The site on this Lsr2 family protein from Mycobacteriaceae poses a problem of mixed chemistry. It is largely a loop in which negatively charged aspartates are interspersed with hydrophobic residues, with a few strand residues alongside. A binder has to cover the nonpolar side chains without stranding the carboxylates and backbone groups between them.

Target sequence: MGKIVTIDYIDDLDGVPIDEKDVDTVEFSYRGEDYTLVLTTKNGAQFNKDIARYIKAAKKAKADEGRPARRPVRTRKAAEAKATPKRKVSARRARKVSGPERNQAIREWARANGHNVSERGRISTEIIAAYEAAN

The starting binder is a nanobody (VHH): QVQLVESGGGLVQAGGTLKLSCAASGSDLPFHLMAWYRQAPGKQRELVASILSTGVIYYADSVKGRFTISKDNAENTLYLRMNSLKPEDTAVYYCKAYIRIGLGLIGYWGQGTQVTVSS

This is the structural model for those sequences.
């Protein structure tokens, strides 16, 4: 029987412990690099406030570039509304959502290496640590 | 494989000073956070202070202004300088080091060092 290991969550900005159900994850790209922050609900809300004016301006600039065509609600044309956005960026963002996909890779590795792991739910941190050490 | 070894505890009079050390070894990954916890008899273990790899420091209200956490990255050693000690600071003090795994952290505990503050 292996050790029971728990996963702790801690705010990346101030080091305050977070209950798992209260974790606010913020993902963003800046100047071509992807970042992820694990935050308290309070710090997540503050991040939203701090970035709001830039998001507003960026949305306005994007709308002006795509011209003032009133958008049909039933057709979302990501490529049409974005003169410069590449499909790679959108696909890259979808591929960069790593949490669930990483967990699945860990489960597959664990099964291949003889560890008991559930198909759902938490992955033991002992198994996660073994995966990280081996990869 | 991760090992944390605390030292520097002992018996001290109220108002005194102690400096705790925690030597960390055995990890190929950097520690995302290191922390001091304490547990008084019959009480739950509580966070005293922590330091993120970014240098950001947290103190519990009960020790703020009296305790100073610091880290020597070259020696991979965590410190806690405790000034103006009170009898209520009496506890076993534990070092904890965290490695980030995905969105969460795995923590490793030291064995603890006893601090006793007498009146």

Numbering is sequential along each chain and follows no antibody scheme. All structures and binding outcomes here are computed, not measured.

At the start, the nanobody's CDR3 forms salt bridges from Lys96 to target Asp8 and from Arg100 to target Asp12. Its Tyr98 and Leu105 lie against target Asp8 and Ile10, and its Leu103 meets target Val38. In CDR1, His32 hydrogen-bonds to target Asp12 and Leu33 touches target Ile10. CDR2 covers target Asp14 to Val16, and framework Leu47 rests on target Pro17. Each variant is made from, and compared with, the best design so far, called the reference. Swaps are always in the binder.

With K96R and R100Y together in CDR3, predicted binding is reduced. The original residues pair with target Asp8 and Asp12, but the variant cannot be placed reliably, so its contacts are unknown. Losing a positive charge beside an acidic loop is a plausible cost, though the two swaps cannot be separated.

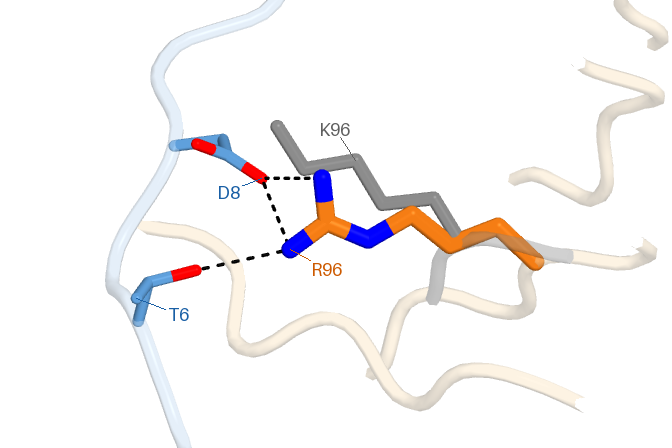
K96R beside target Thr6 and Asp8, with the old side chain gray, the new one orange and target residues blue. Dashes in these pictures mark polar contacts in a single prediction; a bond that most other predictions lack is treated as absent in the text.

L105N, in CDR3, greatly improves the modelled interface. Like leucine, asparagine makes a main-chain hydrogen bond with target Asp8 and touches target Ile10, but it also bonds its side chain to the backbone of that aspartate. The pose shifts, and binder Leu33 reaches target Gly15. A compact amide probably suits this exposed backbone better than a hydrocarbon does. This variant becomes the reference.

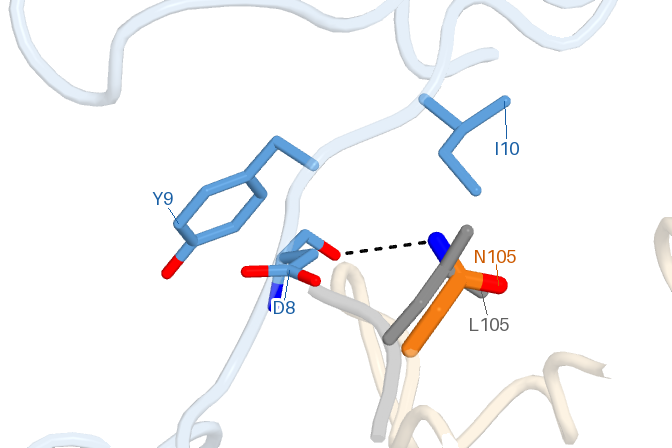
L105N with target Asp8, Tyr9 and Ile10.

Predicted affinity increases with Y58N in CDR2 and I101V in CDR3. Binder Tyr58 only grazes target Asp14, whereas Asn58 hydrogen-bonds to its backbone in a shifted pose. Position 101 has no lasting contact before or after. The new bond is the more obvious explanation, but neither swap is tested alone. Both are carried forward.

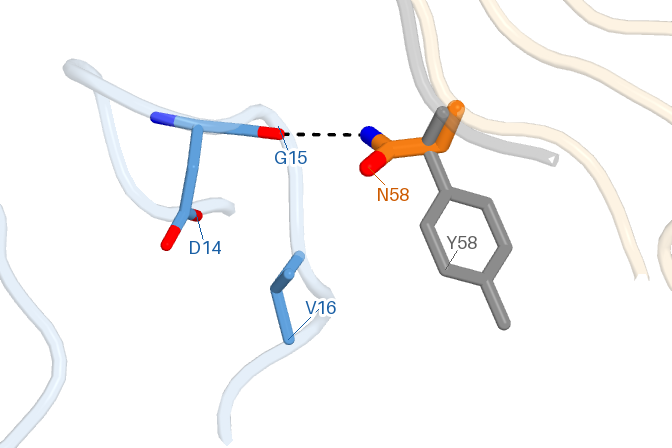
Y58N with target Asp14, Gly15 and Val16.

Combining L52S in CDR2 with G104Q in CDR3 is predicted to impair binding severely. Serine gives up the leucine's contact with target Asp14 and Gly15. Glutamine, where glycine hardly reaches the target, lies against target Ile7 and Tyr9 and hydrogen-bonds to the latter. The binder moves, gaining contacts with target Ile4, Val5 and Thr6, while its Asn105 loses the side-chain bond and its Ile106 leaves target Val5. The additions apparently fail to repay the losses, and the reference stands.

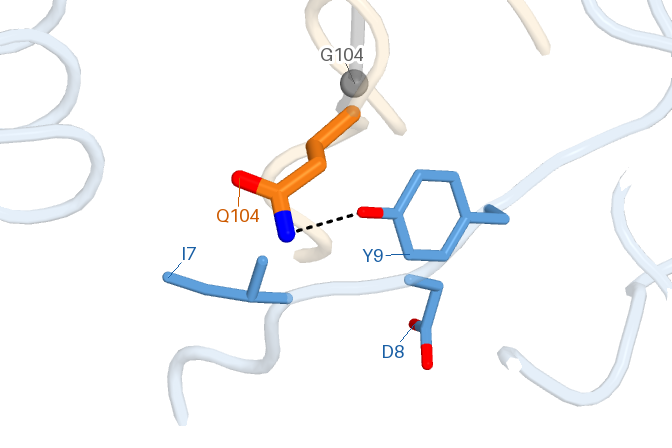
G104Q with target Ile7, Asp8 and Tyr9, the old binder overlaid on the new pose.

After Y98I in CDR3, the modelled interface deteriorates sharply. Tyrosine hydrogen-bonds to target Asp8 and presses against both it and Ile10, while isoleucine scarcely reaches either. The pose shifts: binder His32 gains contact with target Ile10, but binder Asn105 loses it, and binder Asn58 no longer bonds to target Asp14. A shorter, branched side chain seems unable to fill the ring's place.

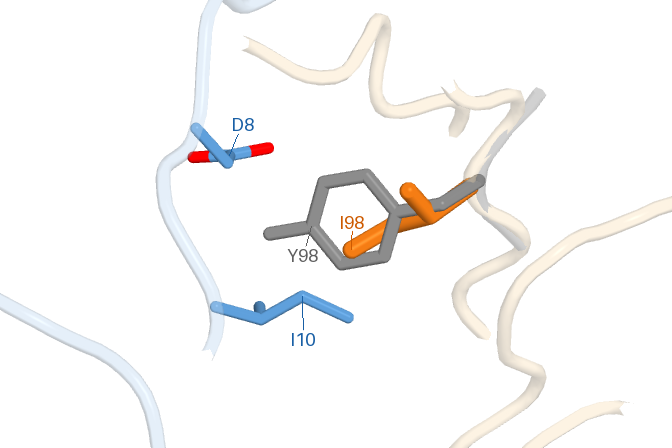
Y98I with target Asp8 and Ile10, the old binder overlaid on the new pose.

H32Y in CDR1 and L103Y in CDR3 together decrease predicted affinity. Binder Tyr32 keeps the histidine's hydrogen bond to target Asp12 and adds contact with target Ile10. Binder Tyr103 keeps the leucine's contacts with target Thr25 and Val38, reaches Thr36 and hydrogen-bonds to Glu27 on the target. These gains do not explain the result, and neither swap is kept.

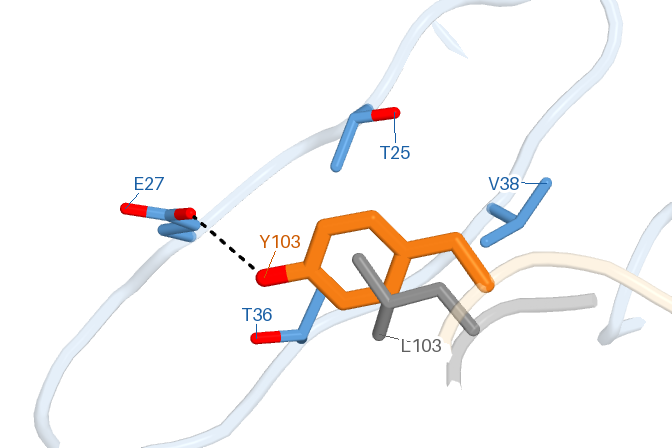
L103Y with target Thr25, Glu27, Thr36 and Val38, the old binder overlaid on the new pose.

G104Y leaves predicted binding essentially unchanged. The ring lies on target Ile7 and Tyr9, which glycine only brushes, and binder Lys96 and Tyr108 pick up target Thr6 and Val5, respectively. In exchange, binder Leu33 leaves target Gly15 and binder Asn105 loses its side-chain bond. Gains and losses appear to cancel, and glycine stays.

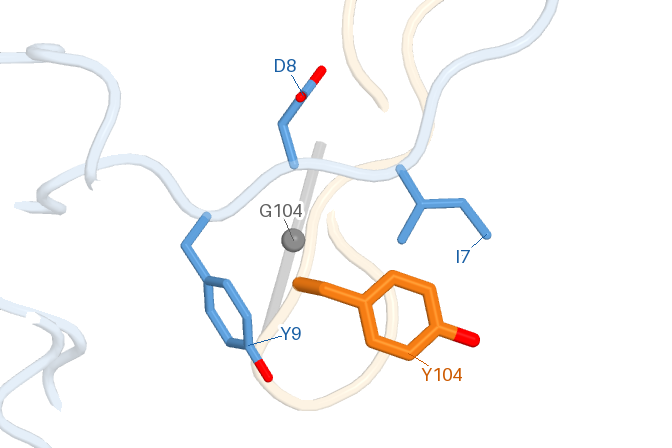
G104Y with target Ile7, Asp8 and Tyr9.

With L52T alone, predicted binding is reduced. Leucine covers target Asp14 and Gly15, and the shorter, more polar threonine makes only glancing contact. Together with the serine variant, this suggests that CDR2 needs a nonpolar side chain here with enough reach to lie across the loop.

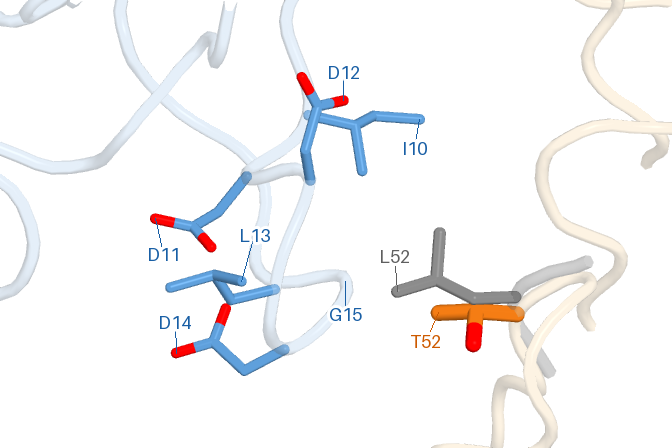
L52T with the target loop from Ile10 to Gly15.

R100S is predicted to impair binding. The arginine's salt bridge to target Asp12 disappears, serine finds no stable partner, and the pose shifts. Charge pairing here probably matters, which also fits the earlier variant containing R100Y. The reference keeps its arginine.

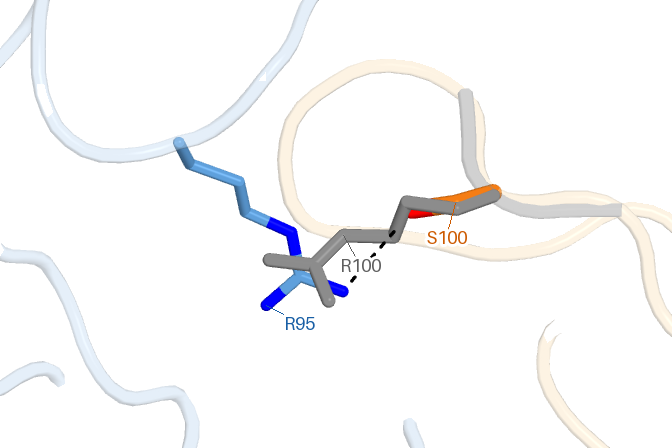
R100S with target Arg95, the old binder overlaid on the new pose.

Predicted affinity decreases steeply when V56R in CDR2 is paired with N105Y. Arginine touches target Asp14 as valine does, without forming a salt bridge. Tyrosine keeps the main-chain bond to target Asp8 and contact with target Ile10, but trades the asparagine's side-chain bond for one to target Asp12. In the shifted pose, binder His32 loses its bond to that aspartate, and binder Leu52 and Leu103 come away from target Asp14 and Thr25. The bulky ring may be displacing the binder, though either swap could contribute.

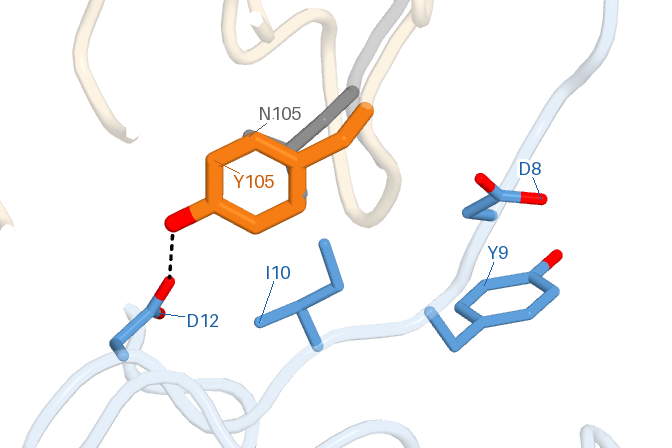
N105Y with target Asp8, Tyr9, Ile10 and Asp12.

With L33A in CDR1 and G107P in CDR3, the modelled interface improves. Alanine surrenders most of the leucine's contact with target Ile10 and Gly15, while proline settles against target Thr6 and Asp8, where glycine only skims Thr6. As the pose shifts, binder Leu47 meets target Pro17, binder Ser50 bonds to the backbone of target Gly15, and binder Leu52 reaches target Asp12. Binder Asn58 loses its bond to target Asp14, and binder Tyr98 lets go of target Asp8. Alanine may make room for the target loop while proline stiffens CDR3, but the credit cannot be divided. Both swaps enter the reference.

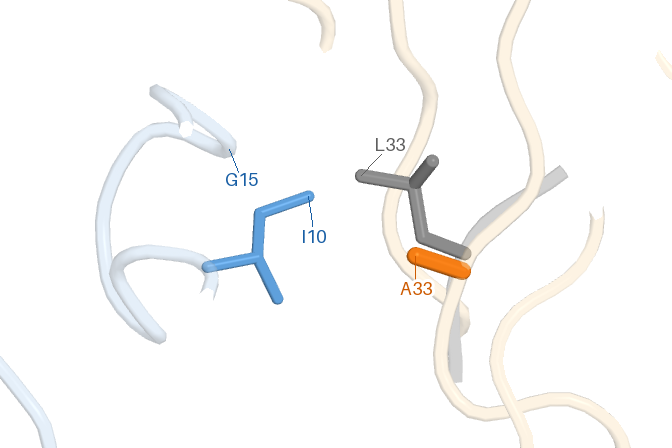
L33A with target Ile10 and Gly15.

Predicted binding is about the same with L29I in CDR1 and I57T in CDR2. Position 29 makes no sustained contact in either form, and position 57 stays at the fringe of target Asp14. Both seem peripheral, and neither swap is adopted.

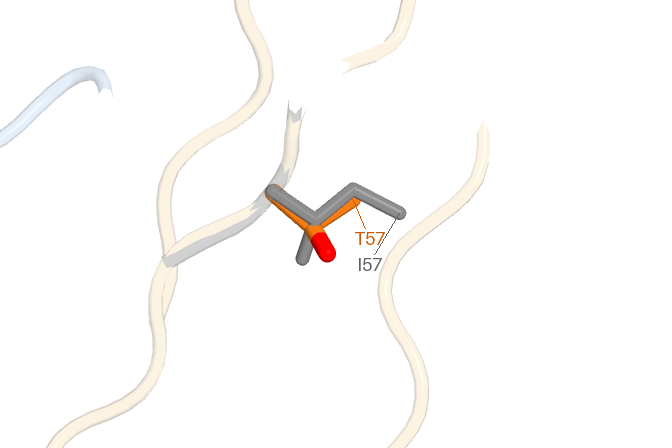
I57T, the old binder overlaid on the new pose, with no target residue near enough to draw.

Y98R decreases predicted affinity. The tyrosine now rests only on target Ile10; arginine keeps that contact and adds packing and a salt bridge with target Asp8. Binder His32 also reaches target Ile10, but the newly acquired contacts of binder Leu47, Ser50 and Leu52 are lost. An attractive local charge pair apparently does not make up for a poorer fit further along the loop.

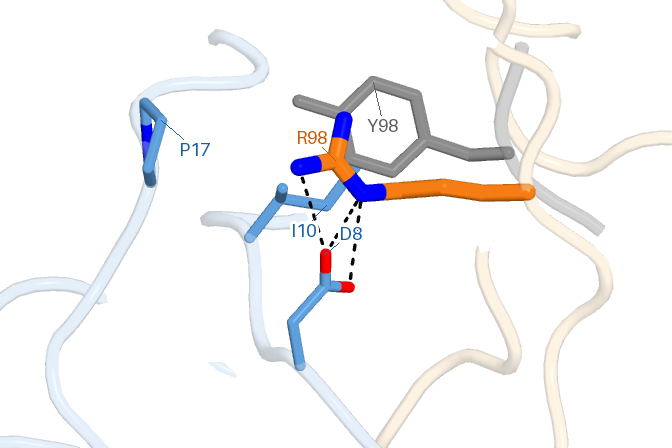
Y98R with target Asp8, Ile10 and Pro17.

I57V with Y98N is predicted to impair binding. Position 57 still only grazes target Asp14, and asparagine touches target Ile10 as tyrosine does, so the contacts offer no explanation. The other swaps at position 98 make loss of the ring the likelier cause.

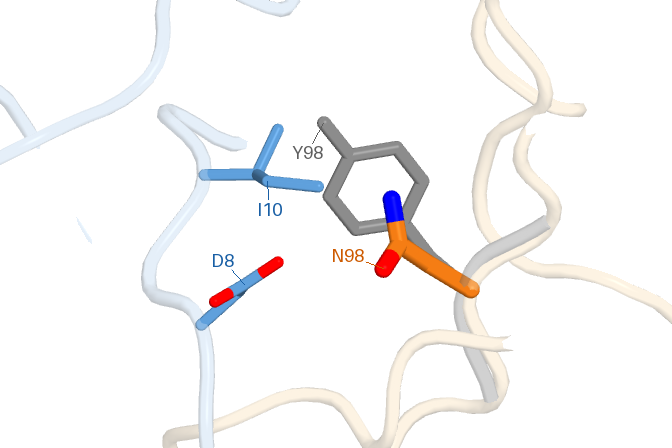
Y98N with target Asp8 and Ile10, the old binder overlaid on the new pose.

On its own, I57T leaves predicted affinity about level. Threonine, like isoleucine, has only marginal contact with target Asp14, which suggests that this side chain contributes little. The reference is retained.

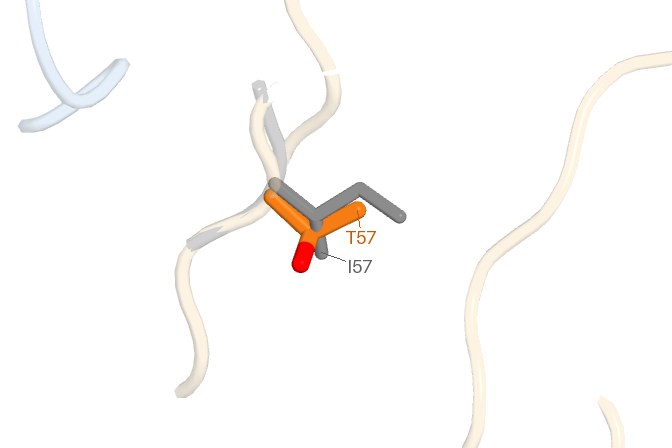
I57T, with no target residue near enough to draw.

When G104Y is combined with N105I, the modelled interface deteriorates markedly. Tyrosine again covers target Ile7 and Tyr9. Isoleucine keeps the main-chain bond and lies along target Asp8, Tyr9 and Ile10, but cannot make the asparagine's side-chain bond. Binder His32 gains target Ile10, while binder Ser50 and Leu52 lose target Gly15 and Asp12, respectively. Because G104Y alone is neutral, albeit on an earlier reference, suspicion falls mainly on N105I.

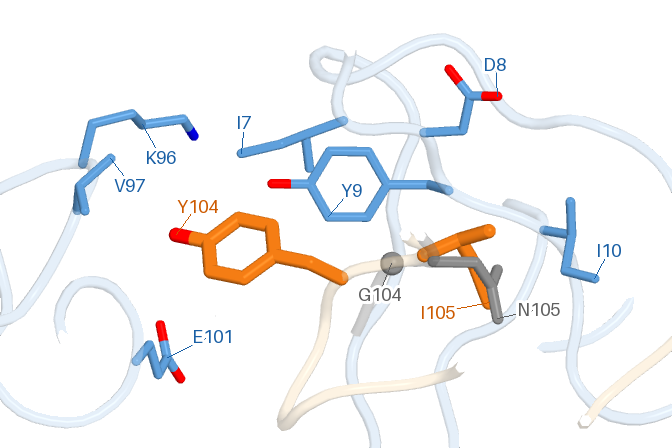
N105I and G104Y with target Ile7, Asp8, Tyr9, Ile10, Lys96, Val97 and Glu101, the old binder overlaid on the new pose.

Y98I, made on the current reference, greatly reduces predicted binding. Both side chains touch target Ile10, and binder His32 now does too, but binder Ser50 loses its bond to target Gly15 and binder Leu52 leaves target Asp12. The tyrosine has no hydrogen bond to lose in this reference, so its value probably lies in the size and shape of its ring.

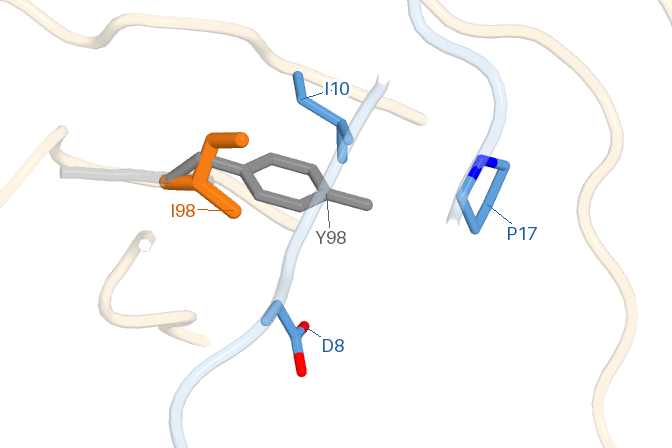
Y98I with target Asp8, Ile10 and Pro17.

The best design carries L33A, Y58N, I101V, L105N and G107P. Its predicted binding is greatly improved over the start, and its interface is modelled with moderate confidence.

Final sequence: QVQLVESGGGLVQAGGTLKLSCAASGSDLPFHAMAWYRQAPGKQRELVASILSTGVINYADSVKGRFTISKDNAENTLYLRMNSLKPEDTAVYYCKAYIRVGLGNIPYWGQGTQVTVSS

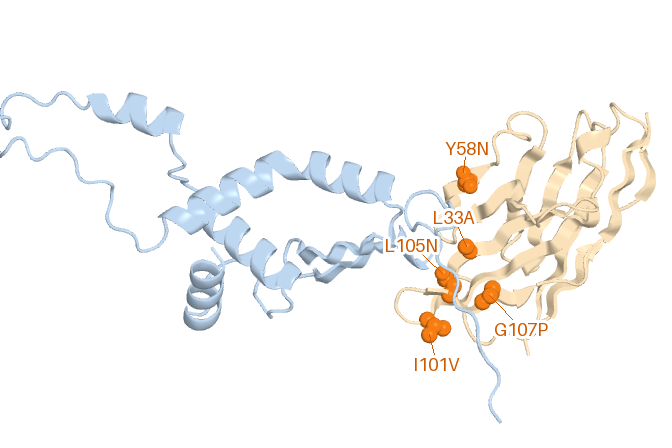
The whole final complex, target pale blue and binder pale orange, with side chains that differ from the start as orange spheres.

The predictions favor a binder that follows the target loop's backbone and matches its charges selectively. In CDR3, that means a compact amide at 105 bonded to the backbone of target Asp8, a tyrosine ring at 98 against target Ile10, and arginine at 100 paired with target Asp12. In CDR2, it means leucine at 52, long enough to lie across the loop from target Ile10 to Gly15. Binder Ala33 with Pro107, and Asn58 with Val101, are supported only as pairs. Binder His32, Lys96 and Leu103 hold target Asp12, Asp8 and the strand surface, respectively, and are reasonable to keep, although none is tested alone. Binder positions 29, 57 and 104 tolerate some change without predicted benefit.

The predictions disfavor short polar residues at binder position 52, replacing the ring at 98, removing the charge at 100, and bulky or hydrophobic side chains at 105. Extra contacts from a larger residue are not enough to raise predicted affinity here, so each swap is best judged by what happens along the whole loop.